Engineer: The target is an AMMECR1 domain-containing protein from Desulfovibrionales.

Target sequence: MGVAFSLNDEERQWLSRLARESITTALEGREASPPPLPSALADGTLAQSLGSFVTLNKDGDLRGCIGNMVGREPLWRNVWRMARAAAFEDPRFPALDAAEWPHCSLHISVLGPLSPCPDPARIVIGRHGLLLRLGMRQGVFLPQVPVEQGWDLGQYLEHLCRKAGLPAGSWRDPQALLFWFESLVFEA

Starting minibinder: MKTKEEIIELAEKYAKRQAEMFGYDLDDLEIMDVKIGKNTIDVHMKLNGEPLLVTMDVEWFTR

Co-folded model of the target and the binder:
């Protein structure tokens, strides 16, 4: 369920510290449980069930990115878990070691609700992430990806098909389900 | 070196994480088969009777 999702400076700062602490404590072999959400933040966005992704880059290159499109737990708990997953459980990369950590940057993406896209012509590059499902396959891109790649809308849709392992043009299939969403992204 | 059984376990874990990432409820998910090919691992699942496939690179587990 989508609620107006904005994060004030205190929320962003606390969430950023939480994500970094999640990785640091894991590197040090310390407890797996997050610190509790401060009461001052308990009625805000951090307590809402929103999807999130945590992205780790090392020296400008992707080093890990794990997340959930749909919030099934409070945002702050999801970010704690996704930070560890991005650092240590992304099978594309080895588990992060302590020597790497100072050279990494961390970004948090907080996702708004996933909704059926009514018309592909309404997709705005840089604003909309997309999820495509057809048959047993699915693929997703976060909103920043087509900007980083320099794609126009046609390229965005075709690359999404490829990401999902689907033939070119599959997004036009009457049985295809195309969803869109927005996100807030900030450096942690 | 990981055994075949260890690779299957890891592939299943990743496939469930991918399903959860896309918003599927894991309570509704059933692993049907894990096929290890030359370059890829395919995890075939069902969600409420409907097929779902997650594919990953075999090299992720052998490097």
């Amino acid at each position: 369920m989508g609620v107006a999702f904005s994060l004030n400076d205190e929320e962003r700062q606390w969430l950023s510290r939480l994500a970094r602490e999640s990785i640091t404590t894991a590197l040090e072999g310390r407890e797996a449980s997050p610190p509790p959400l401060p009461s001052a933040l308990a009625d805000g966005t951090l307590a809402q069930s929103l999807g999130s992704f945590v992205t780790l880059n090392k020296d400008g290159d992707l080093r890990g990115c794990i997340g959930n499109m749909v919030g099934r737990e409070p945002l702050w708990r999801n970010v704690w878990r996704m930070a560890r997953a991005a650092a240590f459980e992304d099978p594309r990369f080895p588990a992060l070691d302590a020597a790497e950590w100072p050279h990494c940057s961390l970004h948090i993406s907080v996702l708004g609700p996933l909704s059926p896209c009514p018309d592909p012509a309404r997709i705005v590059i840089g604003r909309h992430g997309l999820l495509l499902r057809l048959g047993m396959r699915q693929g997703v891109f976060l909103p920043q990806v087509p900007v980083e790649q320099g794609w126009d809308l046609g390229q965005y849709l075709e690359h999404l098909c490829r990401k999902a392992g689907l033939p070119a043009g599959s997004w036009r299939d009457p049985q295809a389900l195309l969803f869109w969403f927005e996100s807030l992204v900030f450096e942690a | 070196m990981k055994t075949k059984e260890e690779i299957i376990e890891l592939a299943e874990k990743y496939a469930k994480r991918q399903a959860e990432m896309f918003g599927y409820d894991l309570d509704d998910l059933e692993i049907m088969d894990v096929k290890i090919g030359k370059n890829t691992i395919d995890v075939h699942m069902k969600l409420n009777g409907e097929p779902l496939l997650v594919t990953m690179d075999v090299e992720w587990f052998t490097r």

Analyst: All structures and effects on binding here are computed predictions, not laboratory measurements.

Engineer: Would the binder with Arg17 to Phe and Leu53 to Trp bind better or worse than the starting design?

Analyst: Far worse, by prediction. Binder Arg17, in helix 1, lies against target Ile66 and forms a salt bridge with Glu89, while binder Leu53, in strand 3, grips target Met136 through packing and a backbone hydrogen bond. The variant cannot be placed reliably, and either mutation could be responsible. The start remains the parent.

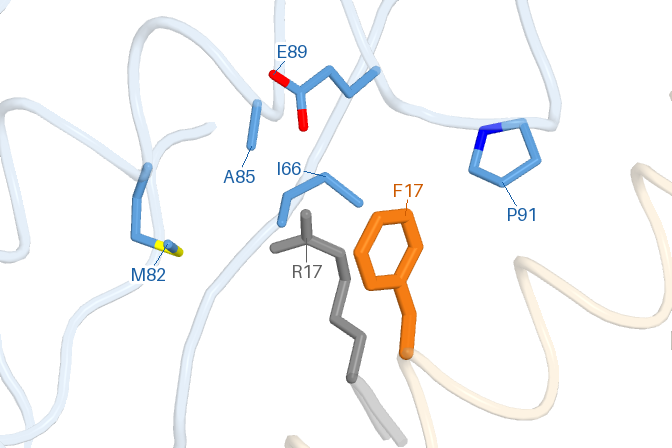
Arg17 to Phe, with the old side chain gray, the new one orange, and target residues including Ile66 and Glu89 blue. Each close-up shows one of several predicted models, with close polar atoms joined by dashes; the text counts only contacts that most of the models share.

Engineer: Is the Phe22 to Asp version a better binder than the parent?

Analyst: No, it is predicted to be far poorer. Phe22, in binder helix 1, nestles against target Leu131, Gln138, Gly139 and Val140. Asp yields no dependable complex, plausibly because a small, charged group suits this largely nonpolar patch badly.

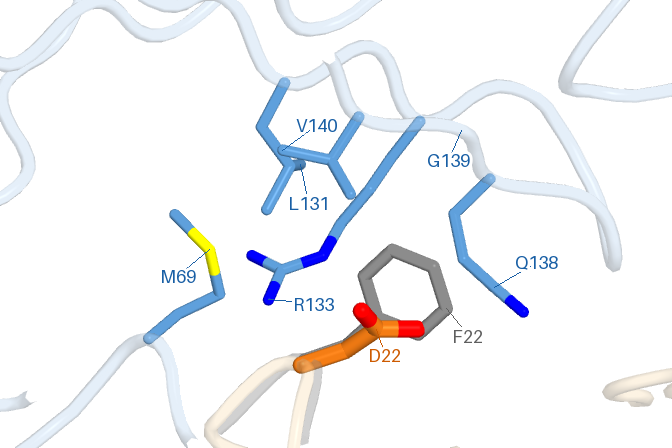
Phe22 to Asp, overlaid on the parent's pose, near target Leu131, Gln138 and Val140.

Engineer: How does predicted affinity change with Glu20 to Asn plus Arg63 to Leu?

Analyst: It falls steeply, leaving the binder's placement uncertain. Binder Glu20, in helix 1, only grazes target Asn68 and Arg81, whereas the binder's terminal Arg63 rests on target Arg92 and hydrogen-bonds to its backbone. This step cannot separate the two effects.

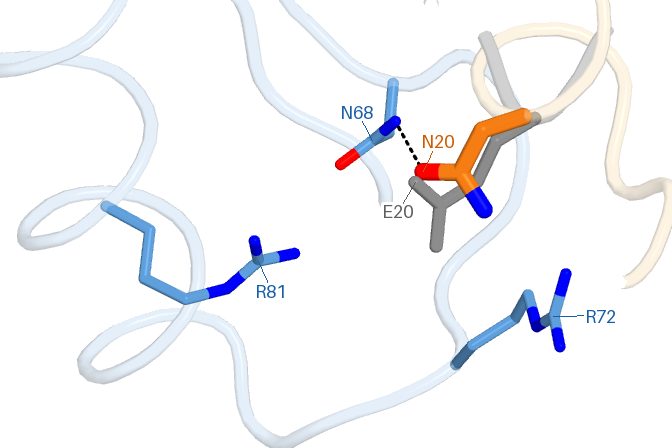
Glu20 to Asn, beside target Asn68, Arg72 and Arg81.

Engineer: Should Met21 to Gln go into affinity maturation?

Analyst: No, it is expected to undermine binding. In binder helix 1, Met21 contacts target Phe53, Gly67 and Val140, with a backbone hydrogen bond to target Met69. Gln keeps all of this except the Val140 contact. Its length is similar, so its polarity is the likely problem.

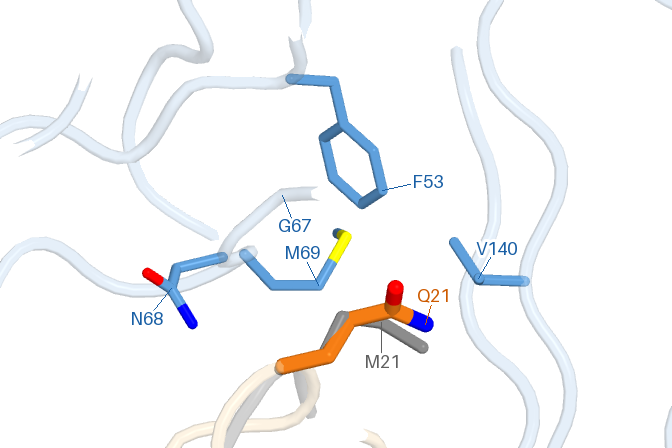
Met21 to Gln, among target Phe53, Gly67, Met69 and Val140.

Engineer: Is complex formation favoured or disfavoured by Arg17 to Trp?

Analyst: Strongly disfavoured in the prediction, with no convincing arrangement of the partners. Here binder position 17 changes alone. A bulky, neutral ring cannot replace the salt bridge to target Glu89, which suggests that Arg's charge and reach matter.

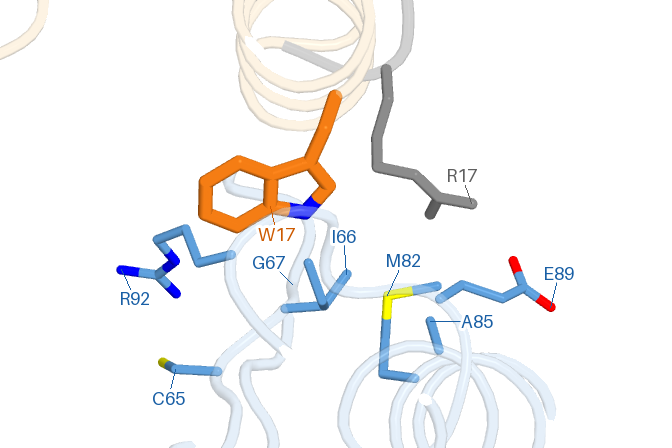
Arg17 to Trp, near target Ile66, Ala85 and Glu89.

Engineer: Would Tyr24 to Leu with Leu52 to Pro bind better or worse than the parent?

Analyst: Much worse, as modelled, and without a trustworthy pose. Tyr24, in a binder loop, hydrogen-bonds to target Arg133 and Gln138, which a Leu side chain cannot do. Binder Leu52 hardly meets the target, but proline could distort strand 3. Either may explain the loss.

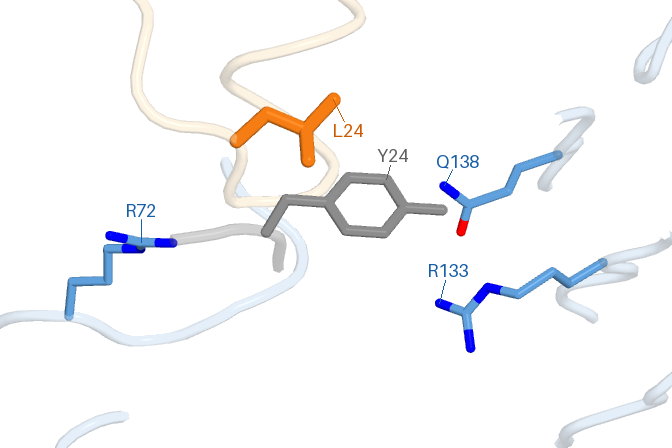
Tyr24 to Leu, beside target Arg72, Arg133 and Gln138.

Engineer: Does Phe22 to Ala make a better binder?

Analyst: No, a far poorer one by prediction, with no reliable placement. Ala adds no charge yet fares badly like Asp, so losing the ring's packing against target Leu131 and Val140 is probably damaging in itself.

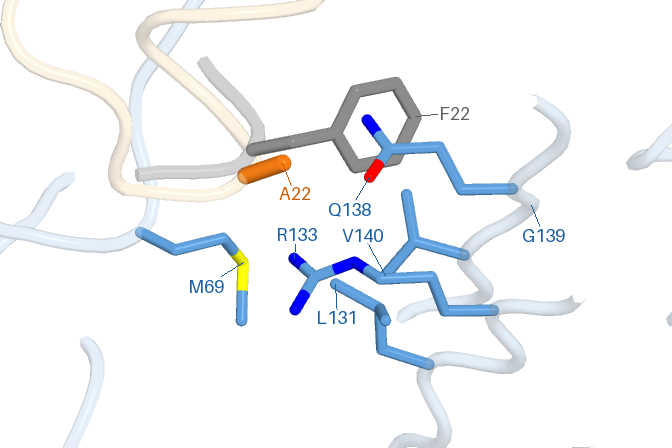
Phe22 to Ala, facing target Leu131, Gly139 and Val140.

Engineer: What happens to predicted affinity with Leu52 to Val?

Analyst: It rises, and this variant becomes the parent. Both side chains merely brush target Met136 and Gln138. Elsewhere, binder Met21 gains packing against target Met69, and binder Leu53 gains a backbone hydrogen bond to target Gln138. Beta-branched Val favours strands, so it may help indirectly by steadying strand 3.

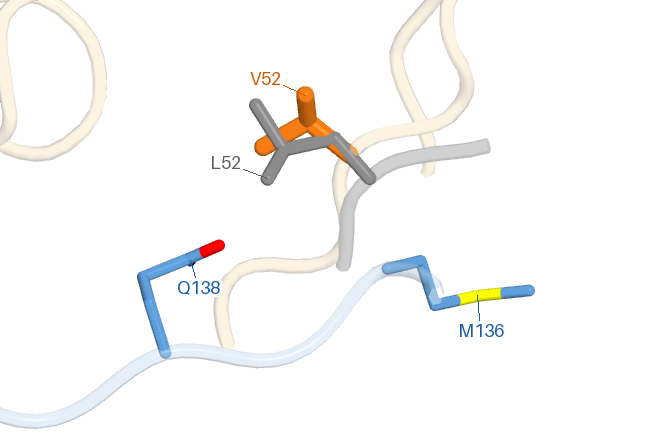
Leu52 to Val, beside target Met136 and Gln138.

Engineer: On this new parent, should Phe22 to Asp go into affinity maturation?

Analyst: No, it severely undermines predicted binding, again leaving no credible complex. Binder Val52 apparently cannot compensate for removing the ring from the target's Leu131 and Val140 patch.

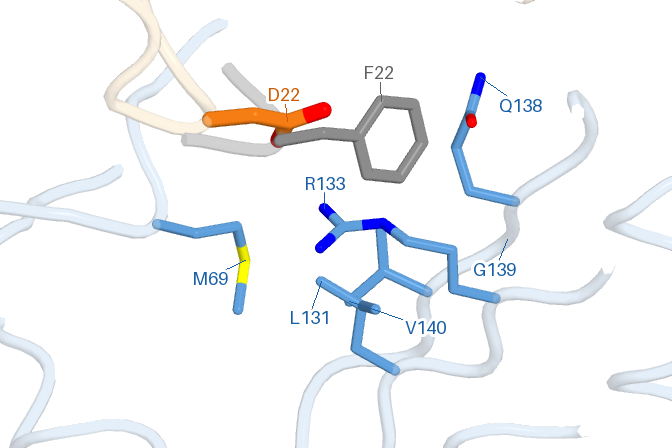
Phe22 to Asp, overlaid on the parent's pose, among target Leu131, Gly139 and Val140.

Engineer: Do Glu20 to Asn and Val54 to Asn together favour or disfavour the complex?

Analyst: They are predicted to disfavour it heavily. Binder Asn20 gains a backbone hydrogen bond to target Asn68, but position 54 in strand 3 loses its faint touch on target Gln138, and the contacts that arrived with Val52 disappear. Asn may destabilise the helix or the strand; neither mutation is isolated.

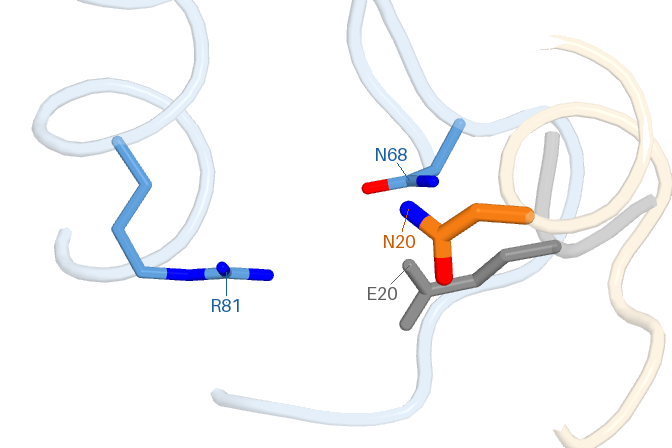
Glu20 to Asn, near target Asn68 and Arg81.

Engineer: Would Thr55 to Gln with Arg63 to Tyr bind better or worse?

Analyst: About the same, by prediction, so the parent stays. In binder strand 3, Gln55 hydrogen-bonds to target Arg137, which Thr only skims. However, Tyr63 gives up the bond to target Arg92's backbone, and binder Phe22 loses contact with target Leu131. Gains and losses may cancel.

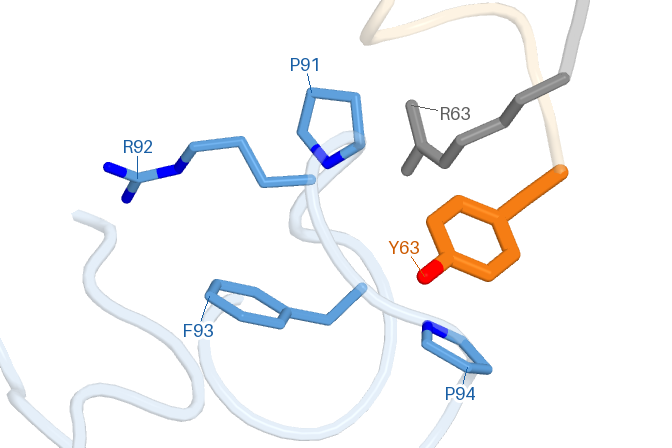
Arg63 to Tyr, with the parent overlaid on the new pose, near target Pro91, Arg92 and Phe93.

Engineer: Is the Phe22 to Gln version a better binder than the parent?

Analyst: No, its computed binding is far poorer, and its pose is unresolved. Gln is longer than Ala and lacks Asp's charge, but presumably cannot supply the broad, nonpolar face that Phe lays against target Leu131 and Val140.

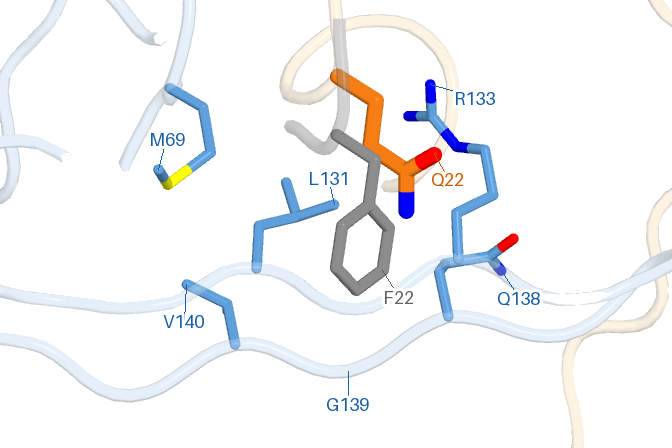
Phe22 to Gln, overlaid on the parent's pose, beside target Leu131, Gln138 and Val140.

Engineer: How does predicted affinity respond to Pro51 to Glu?

Analyst: It rises, and the mutation joins the parent. Like Pro, Glu51 in strand 3 leans on target Met136. Binder His44 now meets Met136 too, and binder Thr55 hydrogen-bonds to target Arg137, although the contacts gained with Val52 are lost. Removing proline may let the strand settle differently.

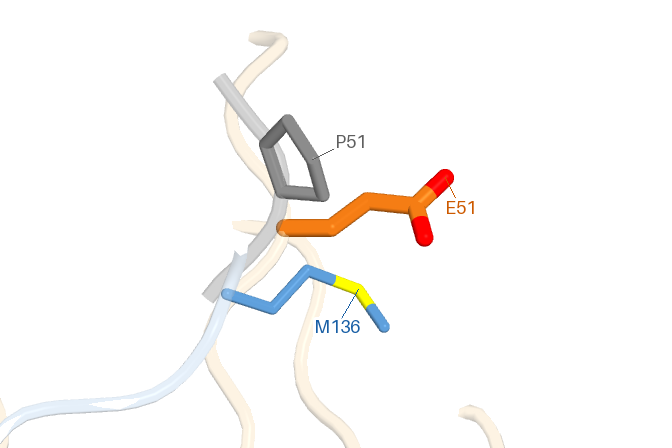
Pro51 to Glu, against target Met136.

Engineer: Should Phe22 to Tyr and Glu51 to Gln go into affinity maturation?

Analyst: They are optional; predicted binding holds about steady, and the parent is kept. Binder Tyr22 retains target Leu131, Gln138 and Val140 but loses Gly139. Binder Gln51 still touches target Met136, while binder His44 no longer does. Unless the effects offset each other, position 22 accepts a similar ring and position 51 needs no charge.

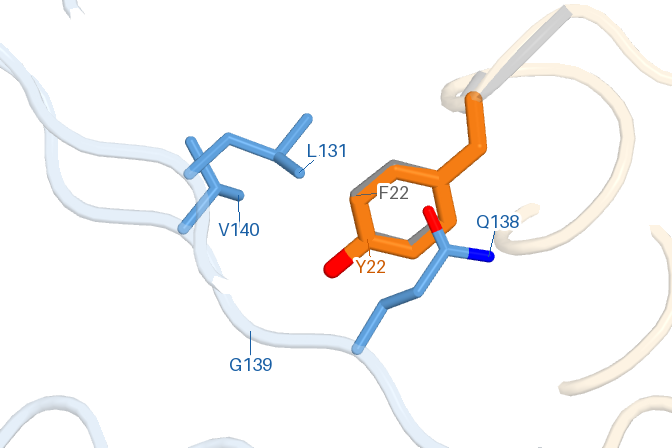
Phe22 to Tyr, among target Leu131, Gln138, Gly139 and Val140.

Engineer: Is complex formation favoured or disfavoured by Leu53 to Ala with Trp60 to Asp?

Analyst: Favoured, as modelled, and both are carried forward. Binder Ala53 preserves the backbone hydrogen bond with target Met136 and the packing against Met136 and Arg137. Asp60, in binder helix 2, lies against target Arg92 as Trp does. Its negative charge may suit that arginine, but the unchanged contacts do not explain the gain, and neither mutation earns sole credit.

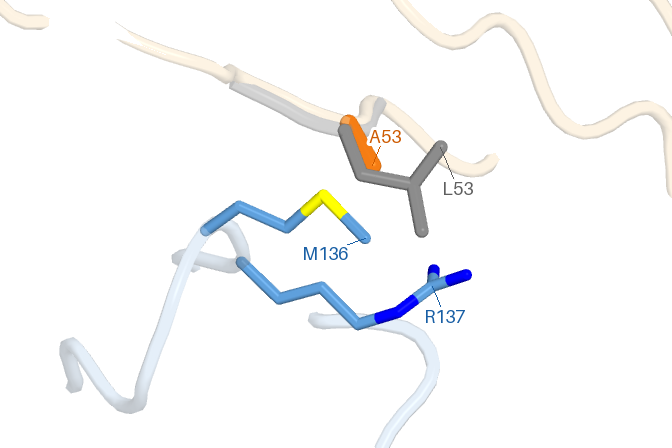
Leu53 to Ala, beside target Met136 and Arg137.

Engineer: Which design ranks best overall?

Analyst: The one combining Pro51 to Glu, Leu52 to Val, Leu53 to Ala and Trp60 to Asp, which is predicted to bind far better than the start.

Its sequence: MKTKEEIIELAEKYAKRQAEMFGYDLDDLEIMDVKIGKNTIDVHMKLNGEEVAVTMDVEDFTR

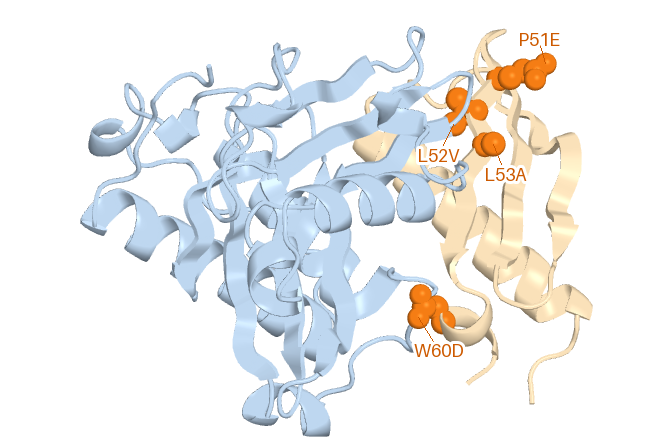
The whole final complex, with the target pale blue, the binder pale orange and side chains that differ from the start as orange spheres.

Engineer: What does this target want from a binder?

Analyst: The predictions favour anchors in binder helix 1: positively charged Arg17 for target Glu89, nonpolar Met21 for target Phe53 and Val140, and an aromatic ring at 22 for the patch around target Leu131. The binder's Tyr24 adds a hydrogen bond to target Gln138, though its contribution is never isolated.

Along target Met136 and Arg137, they favour a binder strand with Glu or perhaps Gln at 51, Val at 52, backbone hydrogen bonding at 53 and a polar side chain at 55. Small Ala suffices at 53, at least alongside Asp60, which faces target Arg92.

They argue against small or nonaromatic polar residues at binder position 22, Trp at 17 and Gln at 21. Proline at 52 and Asn at 20 or 54 also look risky, though that evidence comes only from paired mutations.